Q: How does an antibody grip a site that is mostly exposed strands and loops, with acidic and basic side chains lying among aromatic rings and prolines? The target is a DUF2218 domain-containing protein from Sedimenticola thiotaurini, and the binder is an Fv.

Target sequence: MMTVTHIATGTGDIYLKKLCHYFARQVPATYSGTKARIEFPFAPCYIDIDQRQMKISIETDNQDALTEAENRLTEQLARLTQQDASTIRWVRSEPL

Starting design: VH: EVQLVESGGGLVQPGGSLRLSCAASGFTFSRYSMSWVRQAPGKGLEWVANIDHIFGFIYYLDSLKGRFTISRDNAKNSLYLQMNSLRAEDTAVYYCARGRRGYRPIFDPWGQGTLVTVSS VL: DIQMTQSPSSLSASVGDRVTITCRASQGISNYLAWYQQKPGKAPKLLLYAASTLQSGVPSRFSGSGSGTDFTLTISSLQPEDFATYYCQQYSGRPPTFGQGTKVEIK

Computed backbone of the complex, before any changes:
């Protein structure tokens, strides 16, 4: 099971670094160029950015872990982007 | 059936090098993160390194950075560990281990291991 | 690094006994703990994860409990095939770390 959100932004590189720095206090977080990995113990999170958007994806076989990861990330994304949390939408799918 | 088969172990002098291989079968190798875990004779388990399946990010036990290099070849369903500047304390059975999806790093399954002996 | 300490280092028990092994983390790890069984000359086998969730195919006589820093593996009725060394492993922090192991011997 995978969940994905897309955040429309031209400053995804700044958000990627800020998310990584925030979570690195608690869990391993690594970034290189336009890609990052935040290693939540319950589910790894992957960030991939381009000039128009930031894509955040989480893969796990535990549905409860997906919900927890979505909630934690939505909270921080809302803070970083100054958007209402309700505008951040996650779409669940089967992983390829 | 899922199988992991390690090879490349042996006797080597201190300061020497070895390259370990792990052949994977029975699952889609490219969809799983992979680790090396070692066990010194009569001792416990120690995680060595991990390489992820999404972006290929690599993570080492800090004390081994610069001496060991993990890599993978998804086309050959193979995981590798290059070990350089070997020391007596590197003597161990080295296991190839598959990361459980969504639970890092939990290992299921493990290979049977390959013995590396570093001795003069 | 998060240190994992198991107790006891070894124990001897008879078939049918209830066996309890403890594992303590040097800092809080929530429930991010796995247990492995390793028989002599064999690779480790995953028994439990998330402190208490049984891996598929593991007999129900194995159970786990705990959260935070103190964890327990219990074998409710020891069988001859349970002669092995048991390891706990945290996956809350970096690097992942194992306990030193508990050897279970049959009298």
């Amino acid at each position: 099971m995978m969940t994905v959100t897309h955040i429309a932004t031209g400053t995804g590189d700044i958000y990627l670094k800020k998310l990584c720095h925030y979570f690195a206090r608690q869990v391993p977080a690594t970034y290189s160029g336009t890609k990052a990995r935040i290693e939540f113990p319950f589910a790894p999170c992957y960030i991939d950015i381009d000039q128009r958007q930031m894509k955040i994806s989480i893969e796990t076989d535990n549905q409860d872990a997906l919900t927890e990861a979505e909630n934690r990330l939505t909270e921080q994304l809302a803070r970083l982007t100054q958007q209402d949390a309700s505008t951040i939408r996650w779409v669940r799918s089967e992983p390829l | 059936e899922v199988q992991l088969v390690e090879s490349g172990g042996g006797l080597v002098q201190p300061g020497g090098s070895l390259r370990l291989s792990c052949a994977a079968s029975g699952f889609t190798f490219s969809r799983y993160s992979m680790s090396w875990v070692r066990q010194a004779p009569g001792k416990g388990l120690e995680w060595v390194a991990n390489i992820d399946h999404i972006f290929g990010f690599i993570y080492y036990l800090d004390s081994l950075k610069g001496r060991f290099t993990i890599s993978r070849d998804n086309a050959k369903n193979s995981l590798y560990l290059q070990m350089n500047s070997l020391r007596a304390e590197d003597t161990a059975v080295y296991y190839c281990a598959r990361g459980r999806r969504g639970y890092r790093p939990i290992f299921d399954p493990w290979g049977q291991g390959t013995l590396v002996t570093v001795s003069s | 690094d998060i240190q994992m300490t198991q107790s006891p280092s070894s124990l001897s028990a008879s078939v049918g006994d209830r066996v309890t092994i403890t594992c303590r983390a040097s800092q809080g790890i929530s429930n991010y703990l796995a247990w492995y069984q390793q028989k002599p000359g064999k690779a480790p086998k995953l028994l439990l994860y998330a402190a208490s969730t049984l891996q598929s195919g593991v007999p129900s006589r194995f159970s786990g409990s705990g959260s935070g820093t103190d964890f327990t593996l219990t074998i409710s009725s020891l069988q001859p095939e349970d002669f092995a060394t048991y390891y706990c492993q945290q996956y809350s922090g970096r690097p992942p770390t194992f306990g030193q192991g508990t050897k279970v011997e049959i009298k």

A: It has to cover the nonpolar surface while finding partners for the charges it takes out of water. Structures and binding effects here are all computed, not measured. Numbering is sequential along each chain; binder residues carry VH or VL, and the rest belong to the target. Each round builds on the best design so far, called the reference, and is compared with it.

Q: Is VH D52E, in CDR-H2, tolerated without loss of affinity?

A: No, predicted affinity falls sharply. The aspartate lies against target R37 and forms a salt bridge with it, while the variant cannot be placed reliably. Glutamate keeps the charge, so its extra length is the likely problem.

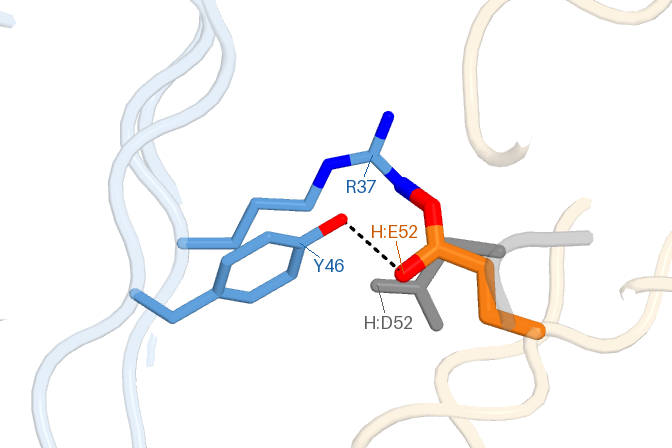
VH D52E beside target R37 and Y46, with the old side chain gray, the new one orange and target residues blue. Throughout, dashed lines are the polar contacts of just the one model drawn; some don't hold up in repeat predictions, and the text doesn't count them.

Q: What is the expected binding outcome of VH R100S with VH Y103N, both in CDR-H3?

A: Probably diminished binding. In the reference, the arginine pairs with target D61 and the tyrosine hydrogen-bonds to N62. Shorter side chains may not reach that loop, but the variant has no dependable bound structure, and neither replacement can be blamed alone.

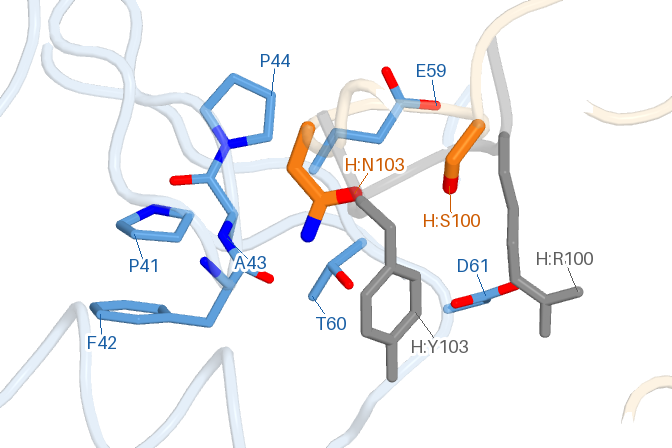
VH R100S and VH Y103N, laid onto the reference pose, with target P41 to P44 and E59 to D61.

Q: Does VH N50L, in CDR-H2, impair binding to the target?

A: No, it improves predicted binding and joins the reference. Neither side chain touches the target steadily. Elsewhere, VH Y59 gains hydrogen bonds to T30 and R37, and VH R101 bonds to the L96 backbone, while VH H53 loses its bond to E59 and VH R104 leaves P28. Leucine may act indirectly, by changing how the loops settle.

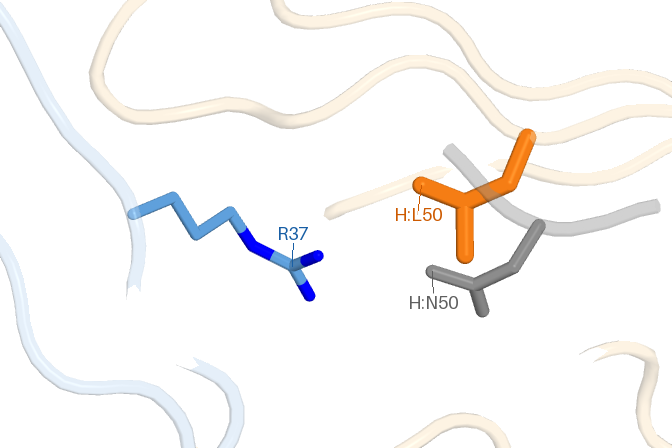
VH N50L, shown with target R37.

Q: Is VH Y103R, together with VL Y91H in CDR-L3, tolerated without loss of affinity?

A: No, a large loss is predicted. VH Y103 now rests against target D61 and hydrogen-bonds to it, whereas VL Y91 has no lasting contact. No convincing complex emerges for the pair, so the contacts cannot say which replacement is responsible.

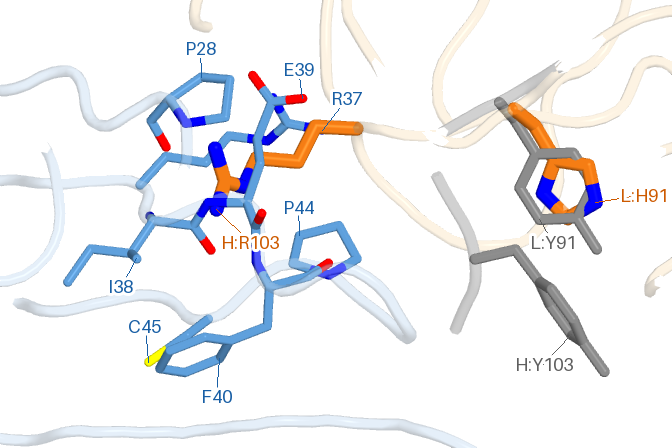
VH Y103R and VL Y91H, laid onto the reference pose, with target P28, R37 to F40, P44 and C45.

Q: What outcome is expected for VH G99E, in CDR-H3?

A: Binding is expected to weaken. The glycine has no steady contact, and the glutamate only grazes target R37. VH R104 comes close to R37, positive against positive, and leaves P41. Hydrogen bonds from VH R101 to L96 and VH Y103 to D61 also go. The acid seems to disturb the loop without finding a firm partner.

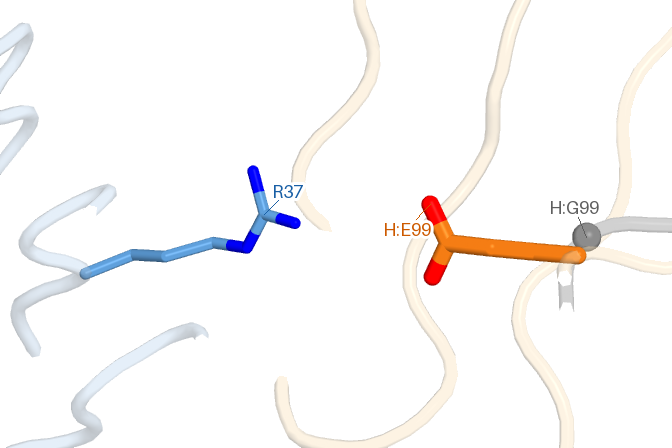
VH G99E, shown with target R37.

Q: Do VH I54L in CDR-H2 and VL Y32H in CDR-L1 together impair binding?

A: Yes, severely, according to the prediction. The isoleucine sits against target Y46, and the tyrosine covers P41 and F42. Altered branching and a smaller, more polar ring could each loosen this packing, but their effects are not separated and the variant's placement is uncertain.

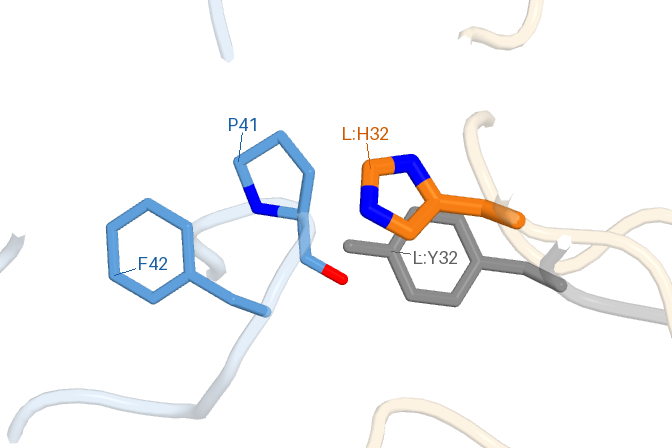
VL Y32H beside target P41 and F42.

Q: Is VH Y59F, in CDR-H2, tolerated without loss of affinity?

A: No, modelled affinity drops. Phenylalanine still leans on target R37 but lacks the hydroxyl that bonds to T30 and R37, and VH F57 loses touch with S32. The position appears to need the polar tip as well as the ring.

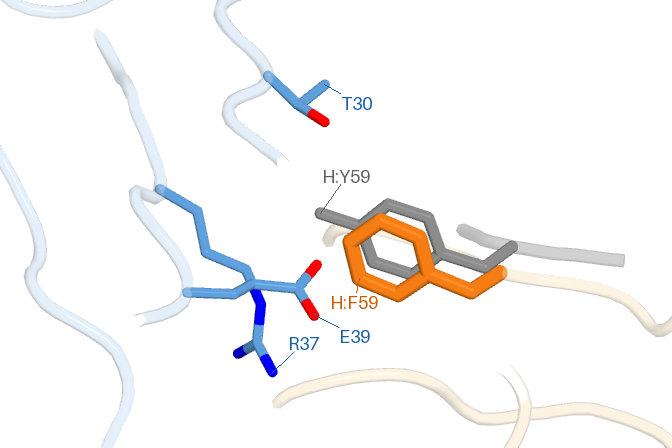
VH Y59F with target T30, R37 and E39.

Q: What is the expected binding outcome of VH D52A?

A: Much weaker binding is predicted, with no trustworthy pose. In this reference the aspartate forms a salt bridge with target R37, and both touches and hydrogen-bonds to Y46. Alanine can make neither polar interaction. Since glutamate also fares badly, both chemistry and reach probably matter.

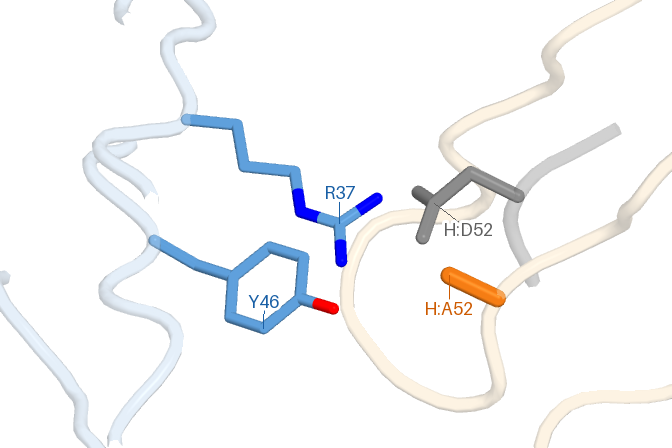
VH D52A beside target R37 and Y46.

Q: Does combining VH G99E with VL Y91H impair binding?

A: No, computed binding improves, and both replacements enter the reference. Neither original residue has a steady contact. Now the glutamate forms a salt bridge with target R37, and the histidine brushes P41. VH R100 pairs with D61, while VH Y103 meets F42 and trades its hydrogen bond to D61 for one involving backbone. The bond from VH Y59 to R37 and the bridge from VH R104 to E39 are lost.

Because the glutamate alone is unfavorable, the histidine makes the difference here, perhaps by helping CDR-H3 accommodate the acid.

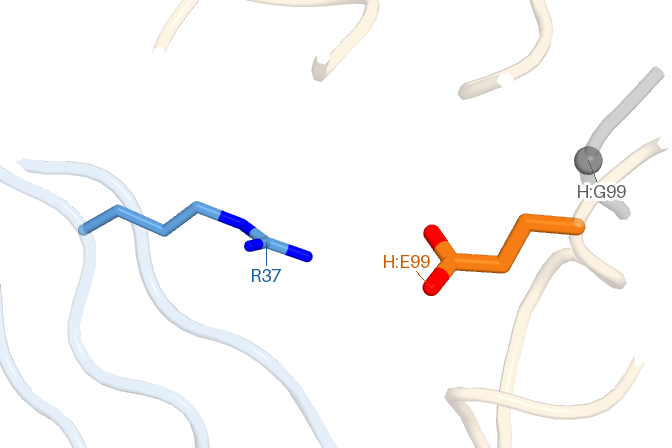
VH G99E in the paired replacement, shown with target R37.

Q: Is VH F57I, in CDR-H2, tolerated without loss of affinity?

A: No, the predicted loss is large. The phenylalanine spreads over target T30, Y31, S32, K35, A36 and R37, and the isoleucine variant finds no reliable placement. A flat ring probably covers these strands in a way a branched side chain cannot.

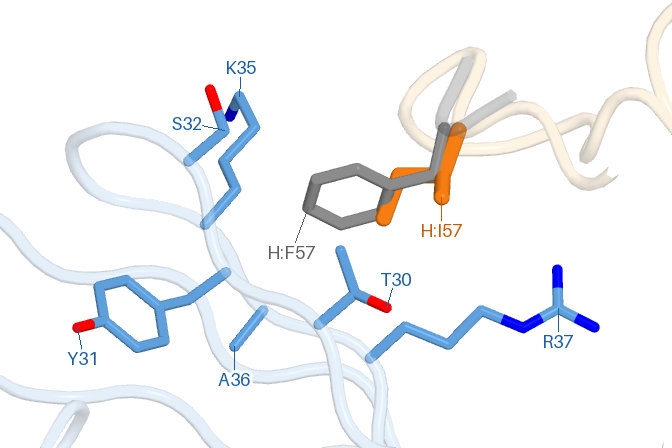
VH F57I with target T30 to S32 and K35 to R37.

Q: What is the expected outcome of VH Y103R on the present reference?

A: Probably improved binding, and this becomes the reference. The tyrosine's contacts with target F42 and D61 give way to a salt bridge with D61, which VH R100 relinquishes. VH G102 gains a backbone hydrogen bond to T60, VH Y59 regains its bond to R37, and VH R104 settles against E39, giving up P44 and a backbone bond to P41.

This design differs from the poorly performing earlier arginine variant only by VH G99E. The arginine's benefit therefore seems to depend on that acid, possibly because it offsets a very positive loop.

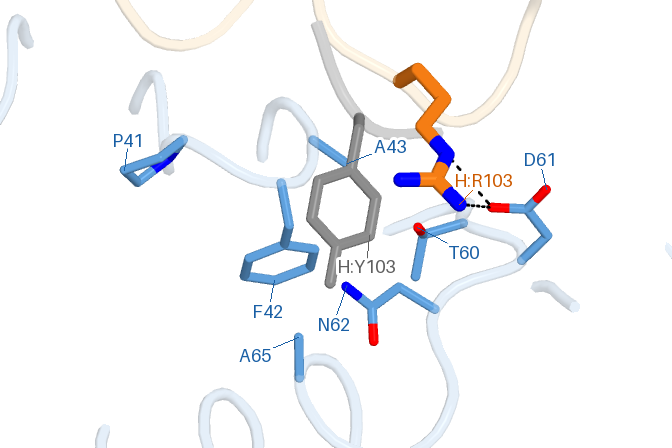
VH Y103R with target P41 to A43, T60 to N62 and A65.

Q: Does VH R103K impair binding?

A: Yes, modelled binding is impaired. Lysine keeps the salt bridge to target D61, so the contacts do not explain the loss. Arginine's broader charged group may simply meet the carboxylate better.

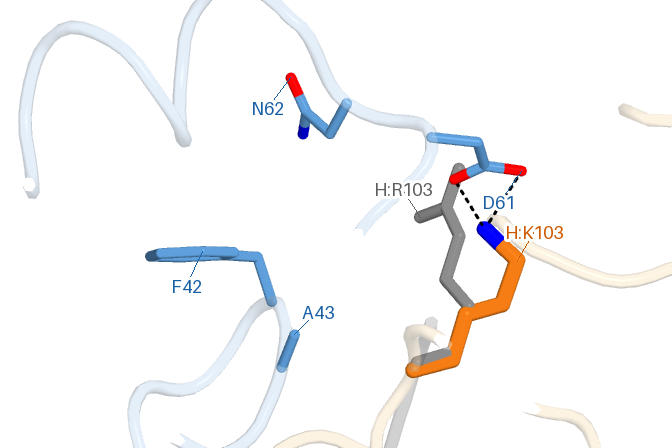
VH R103K with target F42, A43, D61 and N62.

Q: Is VH F57L tolerated without loss of affinity?

A: No, computed affinity falls steeply. Of the broad patch under the ring, leucine only skims target S32 and R37. VH D52 also loses Y46, and VH Y59 its bond to T30, although VL Y32 gains a bond to the F42 backbone. As with isoleucine, hydrophobicity alone seems insufficient.

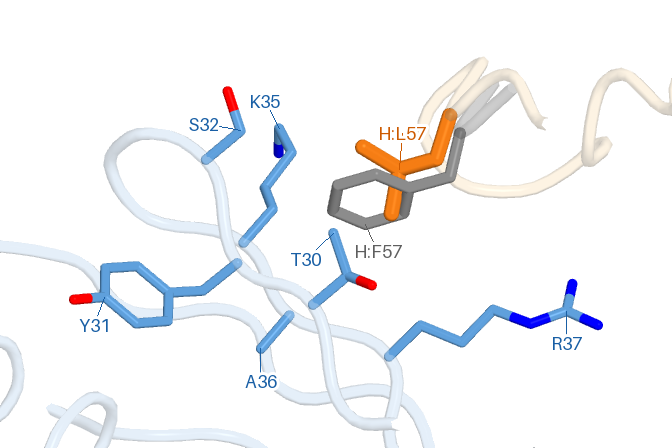
VH F57L with target T30 to S32 and K35 to R37.

Q: What is the expected binding outcome of VH G102I, in CDR-H3?

A: Greatly diminished binding is expected. Isoleucine presses against target T60 and D61, but the glycine's backbone hydrogen bond to T60 is gone. VH R101 loses its packing against E59, and VH R104 abandons E39 for P44 and Y46. The added bulk appears to displace the loop.

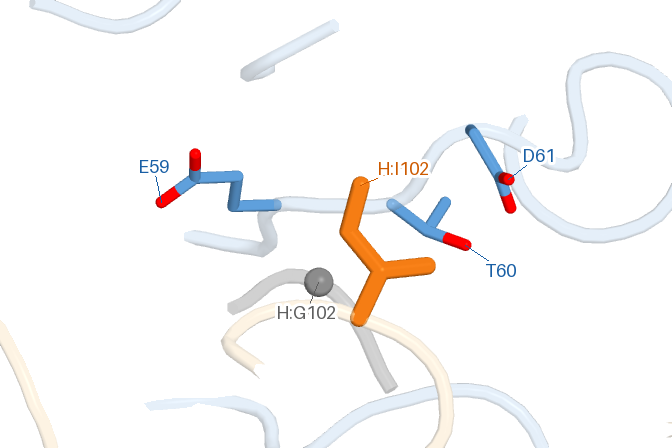
VH G102I beside target E59, T60 and D61.

Q: Does VH R101M, in CDR-H3, impair binding?

A: Yes, predicted binding is badly impaired. Methionine still lies along target E59 but cannot supply the salt bridge, and the hydrogen bond to the L96 backbone disappears. VH R104 leaves P41, and new packing elsewhere against R37, D61 and P28 does not compensate. The arginine's charged end is probably what counts.

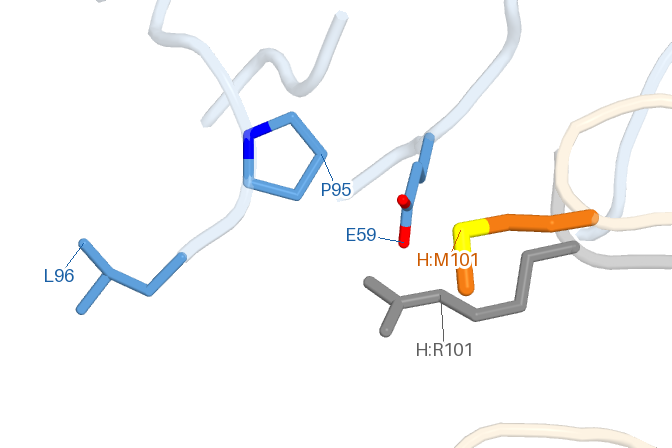
VH R101M with target E59, P95 and L96.

Q: Are VH G102T and VH R103T tolerated together?

A: No, expected affinity is far lower. VH T102 keeps the backbone bond to target T60, touches E59 and D61, and hydrogen-bonds to D61. However, VH T103 scarcely reaches D61, so the salt bridge is lost. VH R101 loses its E59 packing and L96 bond, and VH R104 again shifts toward P44 and Y46. Either replacement could be responsible, or both.

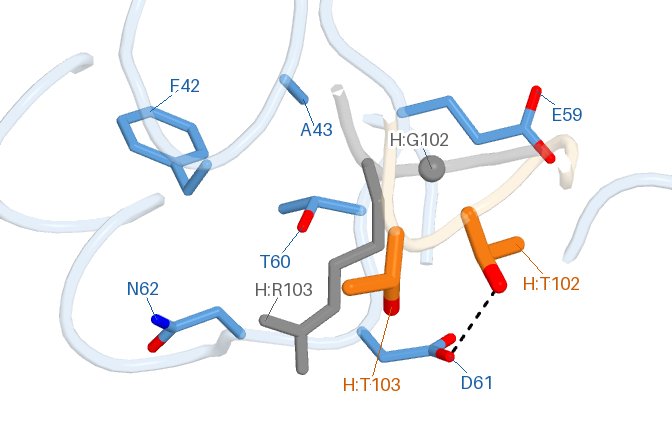
VH G102T and VH R103T with target F42, A43 and E59 to N62.

Q: What outcome is expected for VH G102P?

A: Much poorer predicted binding, with no credible bound arrangement. The glycine's backbone bonds to target T60, whereas proline has no amide hydrogen and restricts the backbone. Taken with isoleucine and threonine, this suggests the loop needs glycine's small size or flexibility.

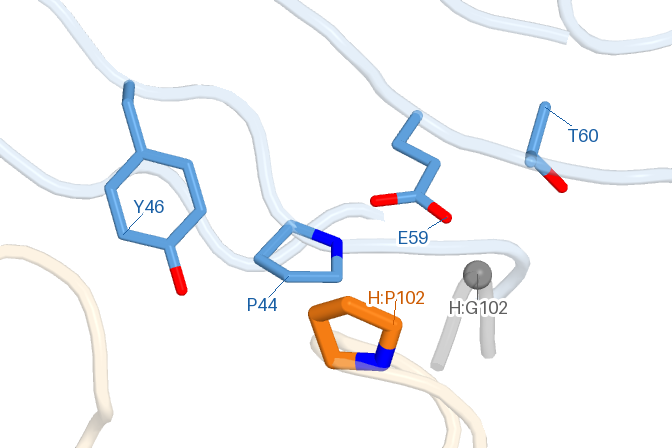
VH G102P, laid onto the reference pose, with target P44, Y46, E59 and T60.

Q: Which design is best overall?

A: The one carrying VH N50L, VH G99E, VH Y103R and VL Y91H. It is predicted to bind far better than the start, and its interface is modelled with confidence.

Final design: VH: EVQLVESGGGLVQPGGSLRLSCAASGFTFSRYSMSWVRQAPGKGLEWVALIDHIFGFIYYLDSLKGRFTISRDNAKNSLYLQMNSLRAEDTAVYYCARERRGRRPIFDPWGQGTLVTVSS VL: DIQMTQSPSSLSASVGDRVTITCRASQGISNYLAWYQQKPGKAPKLLLYAASTLQSGVPSRFSGSGSGTDFTLTISSLQPEDFATYYCQQHSGRPPTFGQGTKVEIK

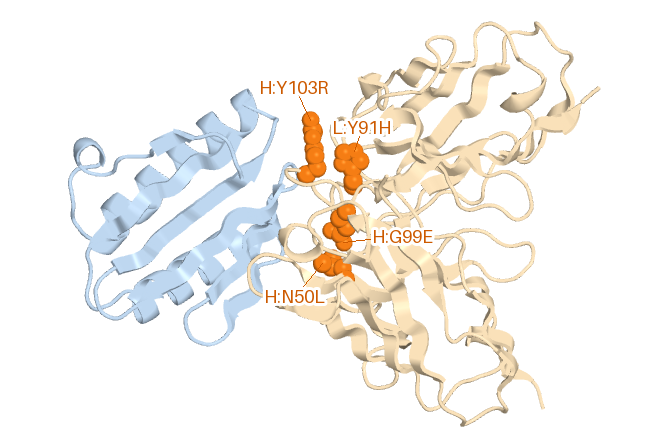
The whole final complex, with the target pale blue, the binder pale orange and side chains that differ from the start as orange spheres.

Q: What does this target want from a binder?

A: On the strands, the predictions favor aromatic cover with well-placed polar groups. VH F57 spans target T30 to S32 and K35 to R37, the VH Y59 hydroxyl bonds to T30 and R37, and the short acid VH D52 bonds to Y46. Nonpolar VH I54 and VH F55 also meet Y46, while VL Y32 covers the loop at P41 and F42.

For the target's acids, they favor arginine: VH R101 at E59, VH R103 at D61, and VH R104 and VL R94 at E39, with glycine kept at VH 102. VH L50, VH E99 and VL H91 seem to give indirect support, and the last two are best carried together.

They disfavor swapping the VH F57 ring for a branched chain, lengthening or removing the VH D52 acid, dropping the VH Y59 hydroxyl, neutralizing VH R101 and adding a side chain at VH 102. Even lysine at VH 103 falls short, so shape appears to matter alongside charge.